Tuning an antibody Fv against ferrous iron transport protein A

The starting design is an antibody Fv that sits across a loop-rich face of its target, ferrous iron transport protein A from Neobittarella massiliensis. All structures here are computed, and so is every verdict on whether a mutation strengthens, weakens or maintains binding.

Target sequence: MRAKELPARTLRDLRPGQSGRVGEVGGSGPLRTRLLELGLTPGVRVLVKKVAPFGDPIEISLRGYVLSLRKSQAQEITLAGR

Starting design: VH: QVQLQESGPGLVKPSETLSLTCTVSGGSISSSGVYWGWIRQPPGKGLEWIGSIDYDGTAYYNPSLKSRVTISVDTSKNQFSLKMNSMTAADTAVYYCARQRVVPVGGGRGGRTSGFDYWGQGTLVTVSS VL: QSALTQPPSVSGAPGQRVAISCTGSSAFAGEPFYVHWYQQLPRTAPKLLIYGNSNRASGVPDRFSGSQSGTSASLVITGLQPEDEADYFCQSADPSQGVLVFGTGTKVTVL

Residues are numbered sequentially along each chain. Target Phe54 lies among heavy-chain Trp49 and Tyr60 and light-chain Ala93, Pro95 and Leu100. Heavy-chain Tyr35 and Tyr60 cover neighbouring target Ala52 and Pro53, while heavy-chain Asp54, Asp56 and Thr58 engage target Lys50. The long CDR-H3 reaches target Arg12, Leu14 and Arg15, and both chains touch target Met1. Each candidate is built from the running best and compared with it.

Q: Which way does light-chain Leu100→Tyr move predicted binding?

A: Downward, so the starting design stays. In CDR-L3, Leu100 rests against target Phe54, but with tyrosine the complex cannot be placed reliably. The longer, rigid ring may crowd the space that the target's own ring needs.

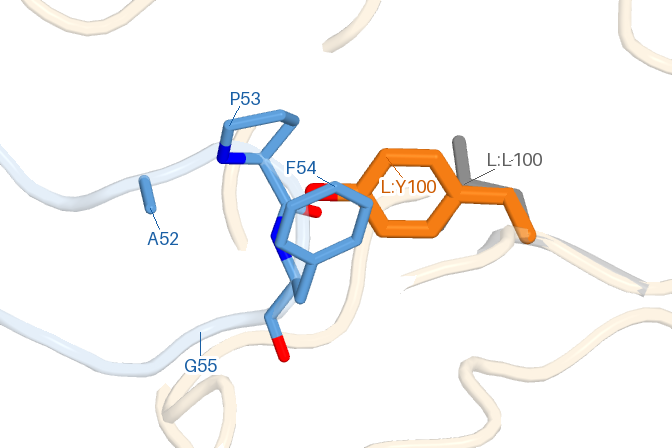
Light-chain Leu100→Tyr is overlaid on the earlier pose near target Pro53 and Phe54, with the old side chain gray, the new one orange and target residues blue. In every panel, a dashed line is a polar contact in that particular model; the text counts only contacts that most of the models share.

Q: Do light-chain Tyr51→Trp and Gly98→Gln together hurt binding?

A: No, they are predicted to help, and both enter the running best. Framework Tyr51 touches target Met1, whereas tryptophan finds no consistent partner. In CDR-L3, Gly98 only grazes target Phe54, while glutamine supplies a side chain to lie against it. Fuller enclosure of that ring is a plausible cause, though this pair cannot assign the credit.

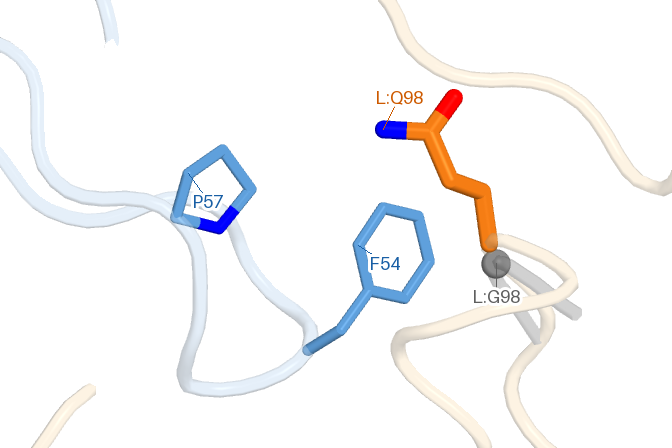
Light-chain Gly98→Gln is shown with target Phe54 and Pro57.

Q: What is the call on heavy-chain Tyr35→Arg with Arg109→Gln: keep, cut or indifferent?

A: Cut; predicted binding worsens sharply, and no dependable pose emerges. Tyr35 in CDR-H1 covers target Ala52 and Pro53 and hydrogen-bonds to the Val51 backbone. Arg109 in CDR-H3 forms a salt bridge with target Asp13 and touches Leu6, Pro7, Arg9 and Arg12. One mutation trades an aromatic ring for a positive charge near target Lys50, and the other gives up a salt bridge. Either could be costly.

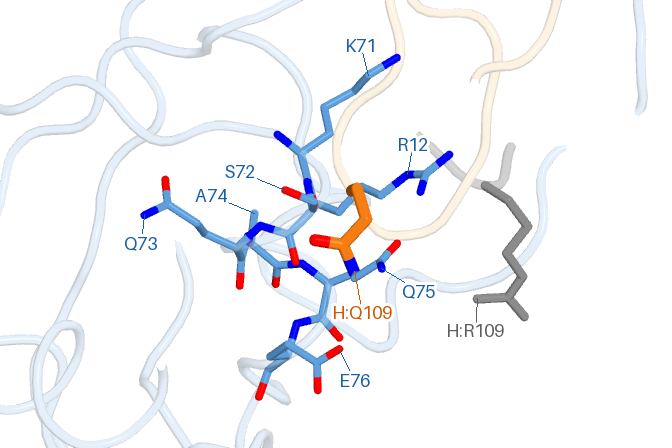
Heavy-chain Arg109→Gln is overlaid on the earlier pose near target Arg12 and Lys71 through Glu76.

Q: In which direction does heavy-chain Tyr60→Ile take binding?

A: Steeply downward in the prediction, so it is dropped. Tyr60 in CDR-H2 spans target Ala52, Pro53 and Phe54, and with isoleucine the binding arrangement becomes uncertain. Flat aromatic faces suit proline and phenylalanine rings, and a short, branched side chain probably cannot cover the same surface.

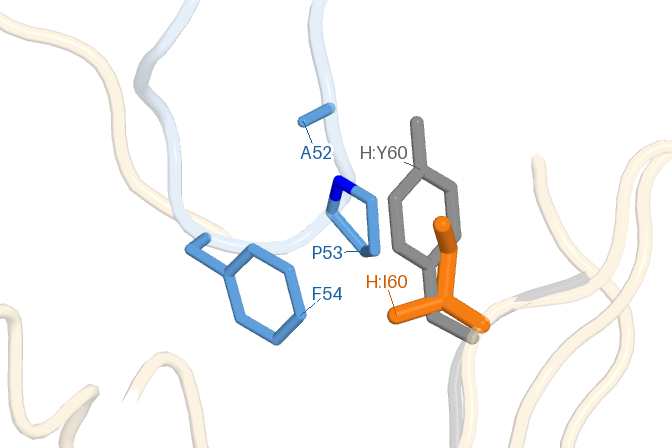
Heavy-chain Tyr60→Ile is overlaid on the earlier pose beside target Ala52, Pro53 and Phe54.

Q: Does light-chain Ser54→Thr harm binding?

A: Yes, computed binding suffers, and serine stays. Neither residue at this CDR-L2 position holds a contact with the target. Yet the Fv settles differently: heavy-chain Arg109 leaves target Leu6, and heavy-chain Arg112 loses its hydrogen bonds to the backbone of target Arg12 and Leu14. The local contacts do not explain why an added methyl group has this effect.

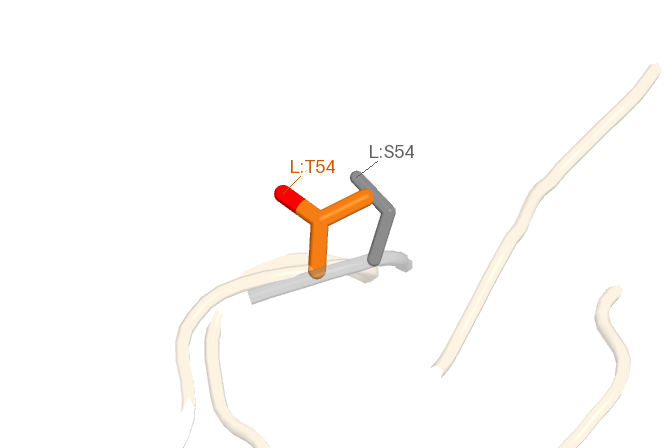
Light-chain Ser54→Thr is shown with no target residue near enough to draw.

Q: Keep, cut or indifferent on heavy-chain Tyr60→Met with Gln100→Val?

A: Cut; expected binding falls a long way, and the complex has no trustworthy placement. Flexible methionine replaces the ring over target Ala52 to Phe54, and valine cannot make the hydrogen bond from Gln100, in CDR-H3, to the target Pro53 backbone. The blame cannot be divided, but the result agrees with isoleucine's in suggesting that position 60 needs more than hydrophobicity.

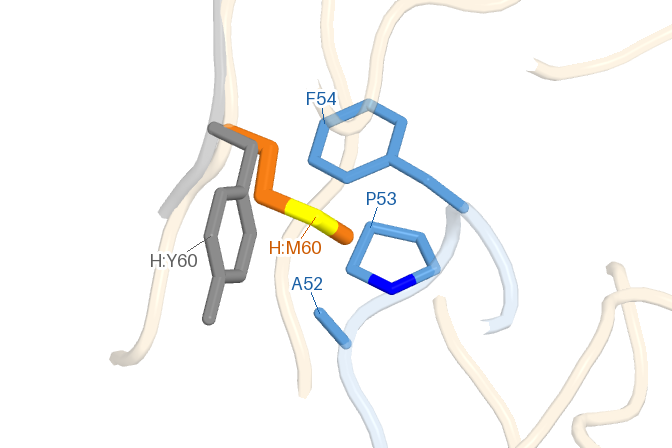
Heavy-chain Tyr60→Met is overlaid on the earlier pose beside target Ala52, Pro53 and Phe54.

Q: For heavy-chain Tyr35→Trp, which way does binding go?

A: Upward; predicted binding improves, and this becomes the running best. Tryptophan preserves the contacts with target Ala52 and Pro53 and the hydrogen bond to the Val51 backbone, and it also reaches Lys50. The broader ring, still carrying a hydrogen-bond donor, seems to suit this stretch. The gain comes even as the Fv repositions and heavy-chain Arg109 loses touch with target Leu6 and Arg12 and moves away from the like-charged Arg9.

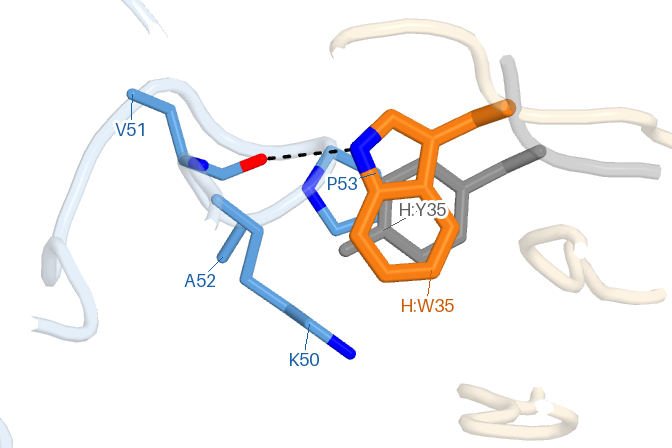
Heavy-chain Tyr35→Trp is shown with target Lys50, Val51, Ala52 and Pro53.

Q: Is binding hurt by heavy-chain Gly111→Pro with light-chain Pro95→Val?

A: No, modelled binding benefits, and both are carried forward. In CDR-H3, proline retains glycine's backbone hydrogen bond to target Lys71 and adds contact with Asp13 and Arg15. In CDR-L3, valine stays against target Phe54 and extends to Asp56. Elsewhere, heavy-chain Arg109 regains its bond to target Arg12, and light-chain Trp51 meets target Arg2 and Ala3. Added surface at either site could account for the gain.

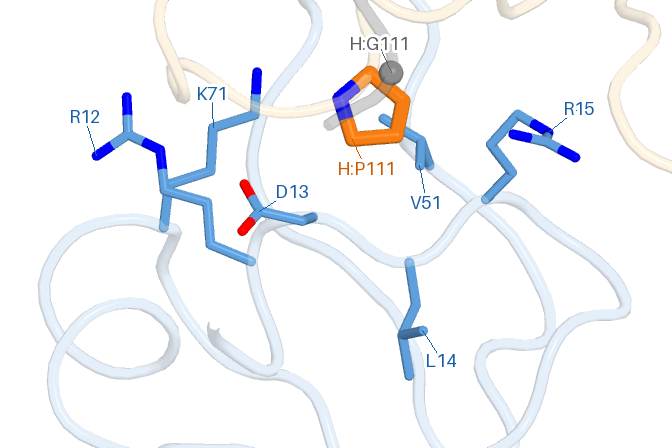
Heavy-chain Gly111→Pro is shown with target Arg12 through Arg15, Val51 and Lys71.

Q: What is the call on heavy-chain Asp56→Glu?

A: Indifferent; predicted binding is flat, so aspartate stays. Both acids form the salt bridge from CDR-H2 to target Lys50, whose flexible side chain can presumably accommodate either length. Heavy-chain Gln100 loses its bond to target Pro53 at no evident cost.

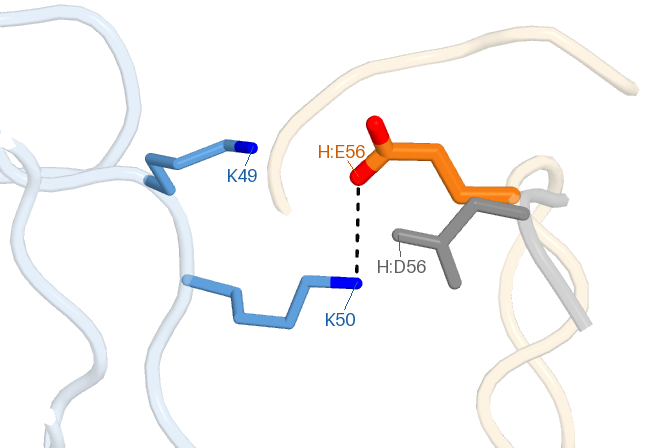
Heavy-chain Asp56→Glu is shown with target Lys49 and Lys50.

Q: Which way do heavy-chain Pro111→Val and Ser114→Thr push binding?

A: Neither way in the prediction, and the running best stands. Valine keeps the contact with target Arg15 and the backbone bond to Lys71 but leaves Asp13, which heavy-chain Gly110 now bonds to. Further along CDR-H3, threonine gives up serine's contact with target Met1. Unless the mutations offset each other, proline's rigidity appears dispensable here.

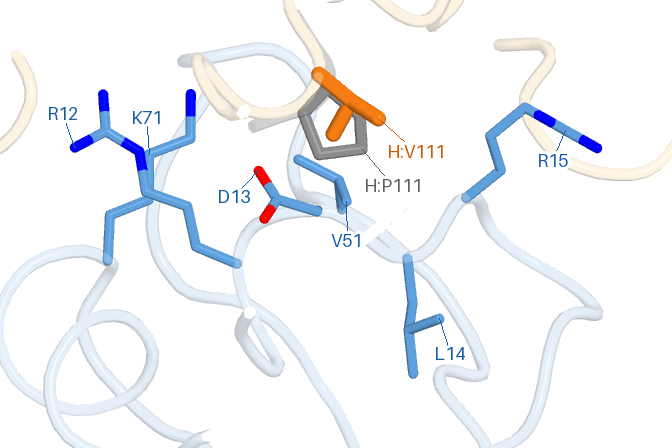
Heavy-chain Pro111→Val is shown with target Arg12 through Arg15, Val51 and Lys71.

Q: Does heavy-chain Val102→Ile damage binding?

A: No, computed binding is essentially unchanged, and valine remains. Both branched residues at this CDR-H3 position sit against target Pro16 and Val51, so the extra carbon finds no new partner. Heavy-chain Gln100 lets go of target Pro53, and light-chain Trp51 of target Met1 and Arg2, without a clear penalty.

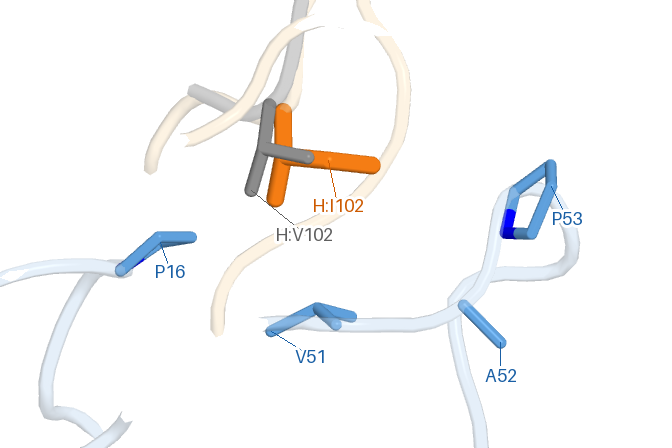
Heavy-chain Val102→Ile is shown with target Pro16, Val51, Ala52 and Pro53.

Q: Heavy-chain Gly106→Trp with light-chain Leu100→Tyr: keep, cut or indifferent?

A: Cut; predicted binding is much weaker, with no reliable pose to inspect. Gly106 in CDR-H3 only brushes target Ala3 and Lys4, and tryptophan there might clash or restrict the loop. Tyrosine again replaces the leucine beside target Phe54. Since that mutation was unfavorable alone, the tryptophan's share is unknown.

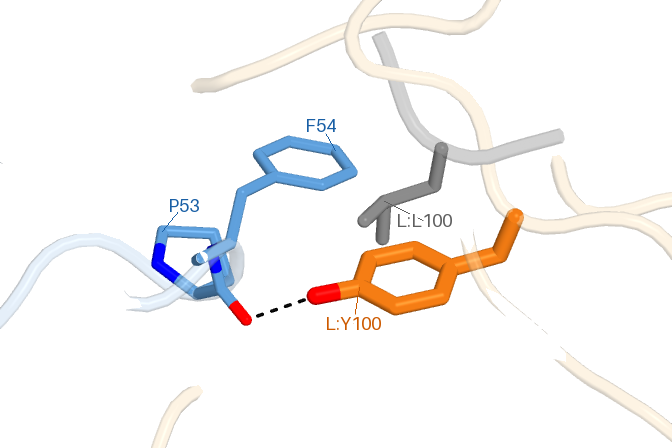
Light-chain Leu100→Tyr is shown with target Pro53 and Phe54.

Q: In which direction does the reversal light-chain Trp51→Tyr move binding?

A: There is no real predicted change, so tryptophan stays. By now it touches target Met1, Arg2 and Ala3, while tyrosine touches only Arg2, and CDR-H3 trades some contacts for others. This grip on the target's N-terminus seems to count for little, which points to light-chain Gln98 as the likelier source of their earlier joint gain, although the background has since changed.

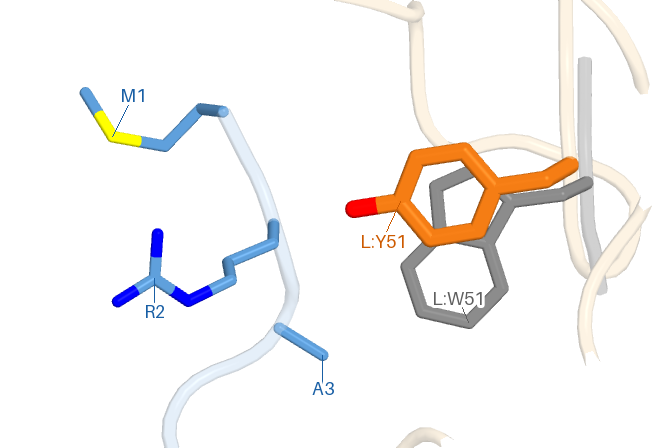
Light-chain Trp51→Tyr is shown with target Met1, Arg2 and Ala3.

Q: Does heavy-chain Thr113→Ile hurt binding?

A: No, modelled binding holds about level, and threonine is retained. This CDR-H3 threonine touches target Pro53, and isoleucine spreads to Val51 and Gly55 as well. Meanwhile, heavy-chain Gln100 and Pro104 and light-chain Trp51 lose contact with target Pro53, Glu5 and Met1, respectively. Gains and losses may cancel, or the added surface may be worth little.

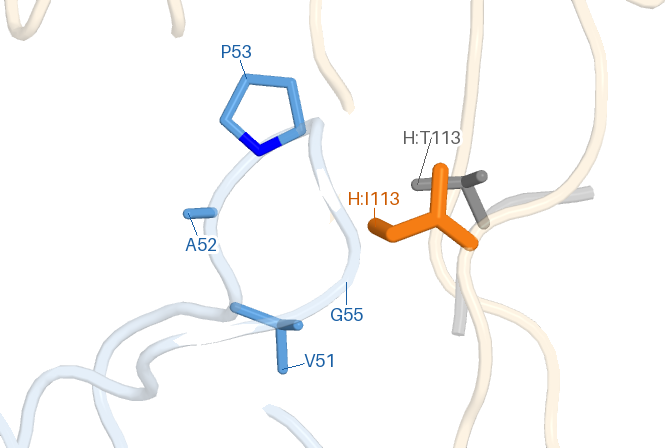
Heavy-chain Thr113→Ile is shown with target Val51, Ala52, Pro53 and Gly55.

Q: And the call on reversing position 35 with heavy-chain Trp35→Tyr?

A: Cut; predicted binding worsens. Tyrosine still bonds to the target Val51 backbone and lies against Val51, Ala52 and Pro53, but it no longer reaches Lys50. Heavy-chain Pro111 also exchanges target Asp13 for Val51. Tryptophan is thus preferred in both backgrounds, plausibly because it covers the lysine's hydrocarbon stem.

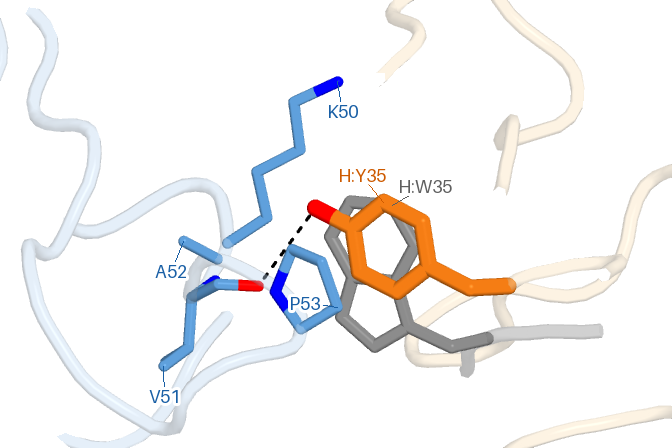
Heavy-chain Trp35→Tyr is shown with target Lys50, Val51, Ala52 and Pro53.

Q: For heavy-chain Ser32→Ile, which way does binding move?

A: Upward in the prediction, making this the running best. Ser32 in CDR-H1 merely skims target Pro16, Gly17 and Lys49, whereas isoleucine settles against Pro16, a natural partner for a nonpolar side chain. Heavy-chain Thr113 gains a hydrogen bond to the target Pro53 backbone as heavy-chain Gln100 loses its own, and light-chain Leu100 reaches Pro53 too. Part of the benefit may therefore be indirect.

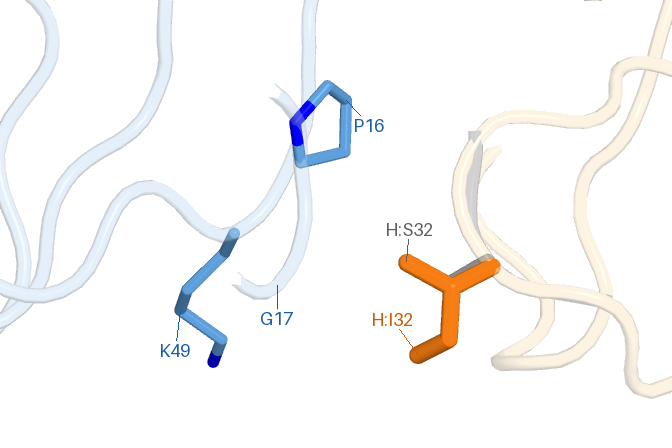
Heavy-chain Ser32→Ile is shown with target Pro16, Gly17 and Lys49.

The best design overall carries heavy-chain Ser32→Ile, Tyr35→Trp and Gly111→Pro with light-chain Tyr51→Trp, Pro95→Val and Gly98→Gln. It is predicted to bind far better than the start, with a confidently modelled interface.

Final design: VH: QVQLQESGPGLVKPSETLSLTCTVSGGSISSIGVWWGWIRQPPGKGLEWIGSIDYDGTAYYNPSLKSRVTISVDTSKNQFSLKMNSMTAADTAVYYCARQRVVPVGGGRGPRTSGFDYWGQGTLVTVSS VL: QSALTQPPSVSGAPGQRVAISCTGSSAFAGEPFYVHWYQQLPRTAPKLLIWGNSNRASGVPDRFSGSQSGTSASLVITGLQPEDEADYFCQSADVSQQVLVFGTGTKVTVL

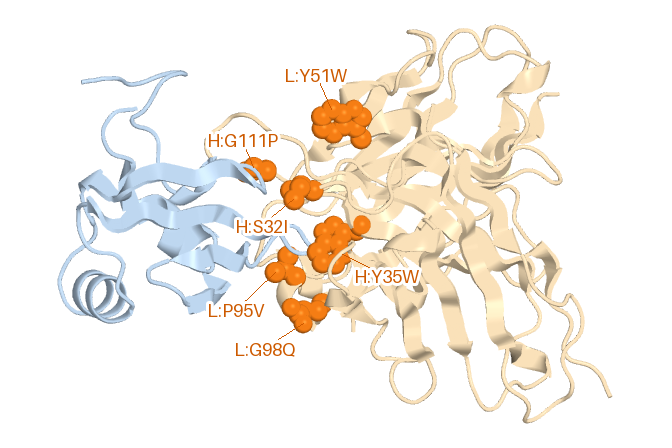
The whole final complex is shown with the target pale blue, the binder pale orange and the side chains that differ from the start as orange spheres.

So what does this target want? The predictions favor a close fit around its Lys50 to Phe54 stretch, with tryptophan at heavy-chain 35 and tyrosine at heavy-chain 60. Target Phe54 is further enclosed by heavy-chain Trp49 and light-chain Ala93, Val95, Gln98 and Leu100. Target Lys50 pairs with acids at heavy-chain 54 and 56, and either acid serves at 56. Beside target Pro16 and Arg15, the predictions favor compact nonpolar side chains: isoleucine at heavy-chain 32, valine or isoleucine at 102, and proline or perhaps valine at 111.

They disfavor replacing the heavy-chain Tyr60 ring with an aliphatic side chain, putting tyrosine at light-chain 100 or threonine at light-chain 54, and combining arginine at heavy-chain 35 with glutamine at 109. Extra bulk at heavy-chain 102 or 113 and extra contact with the target's N-terminus bring no clear predicted reward.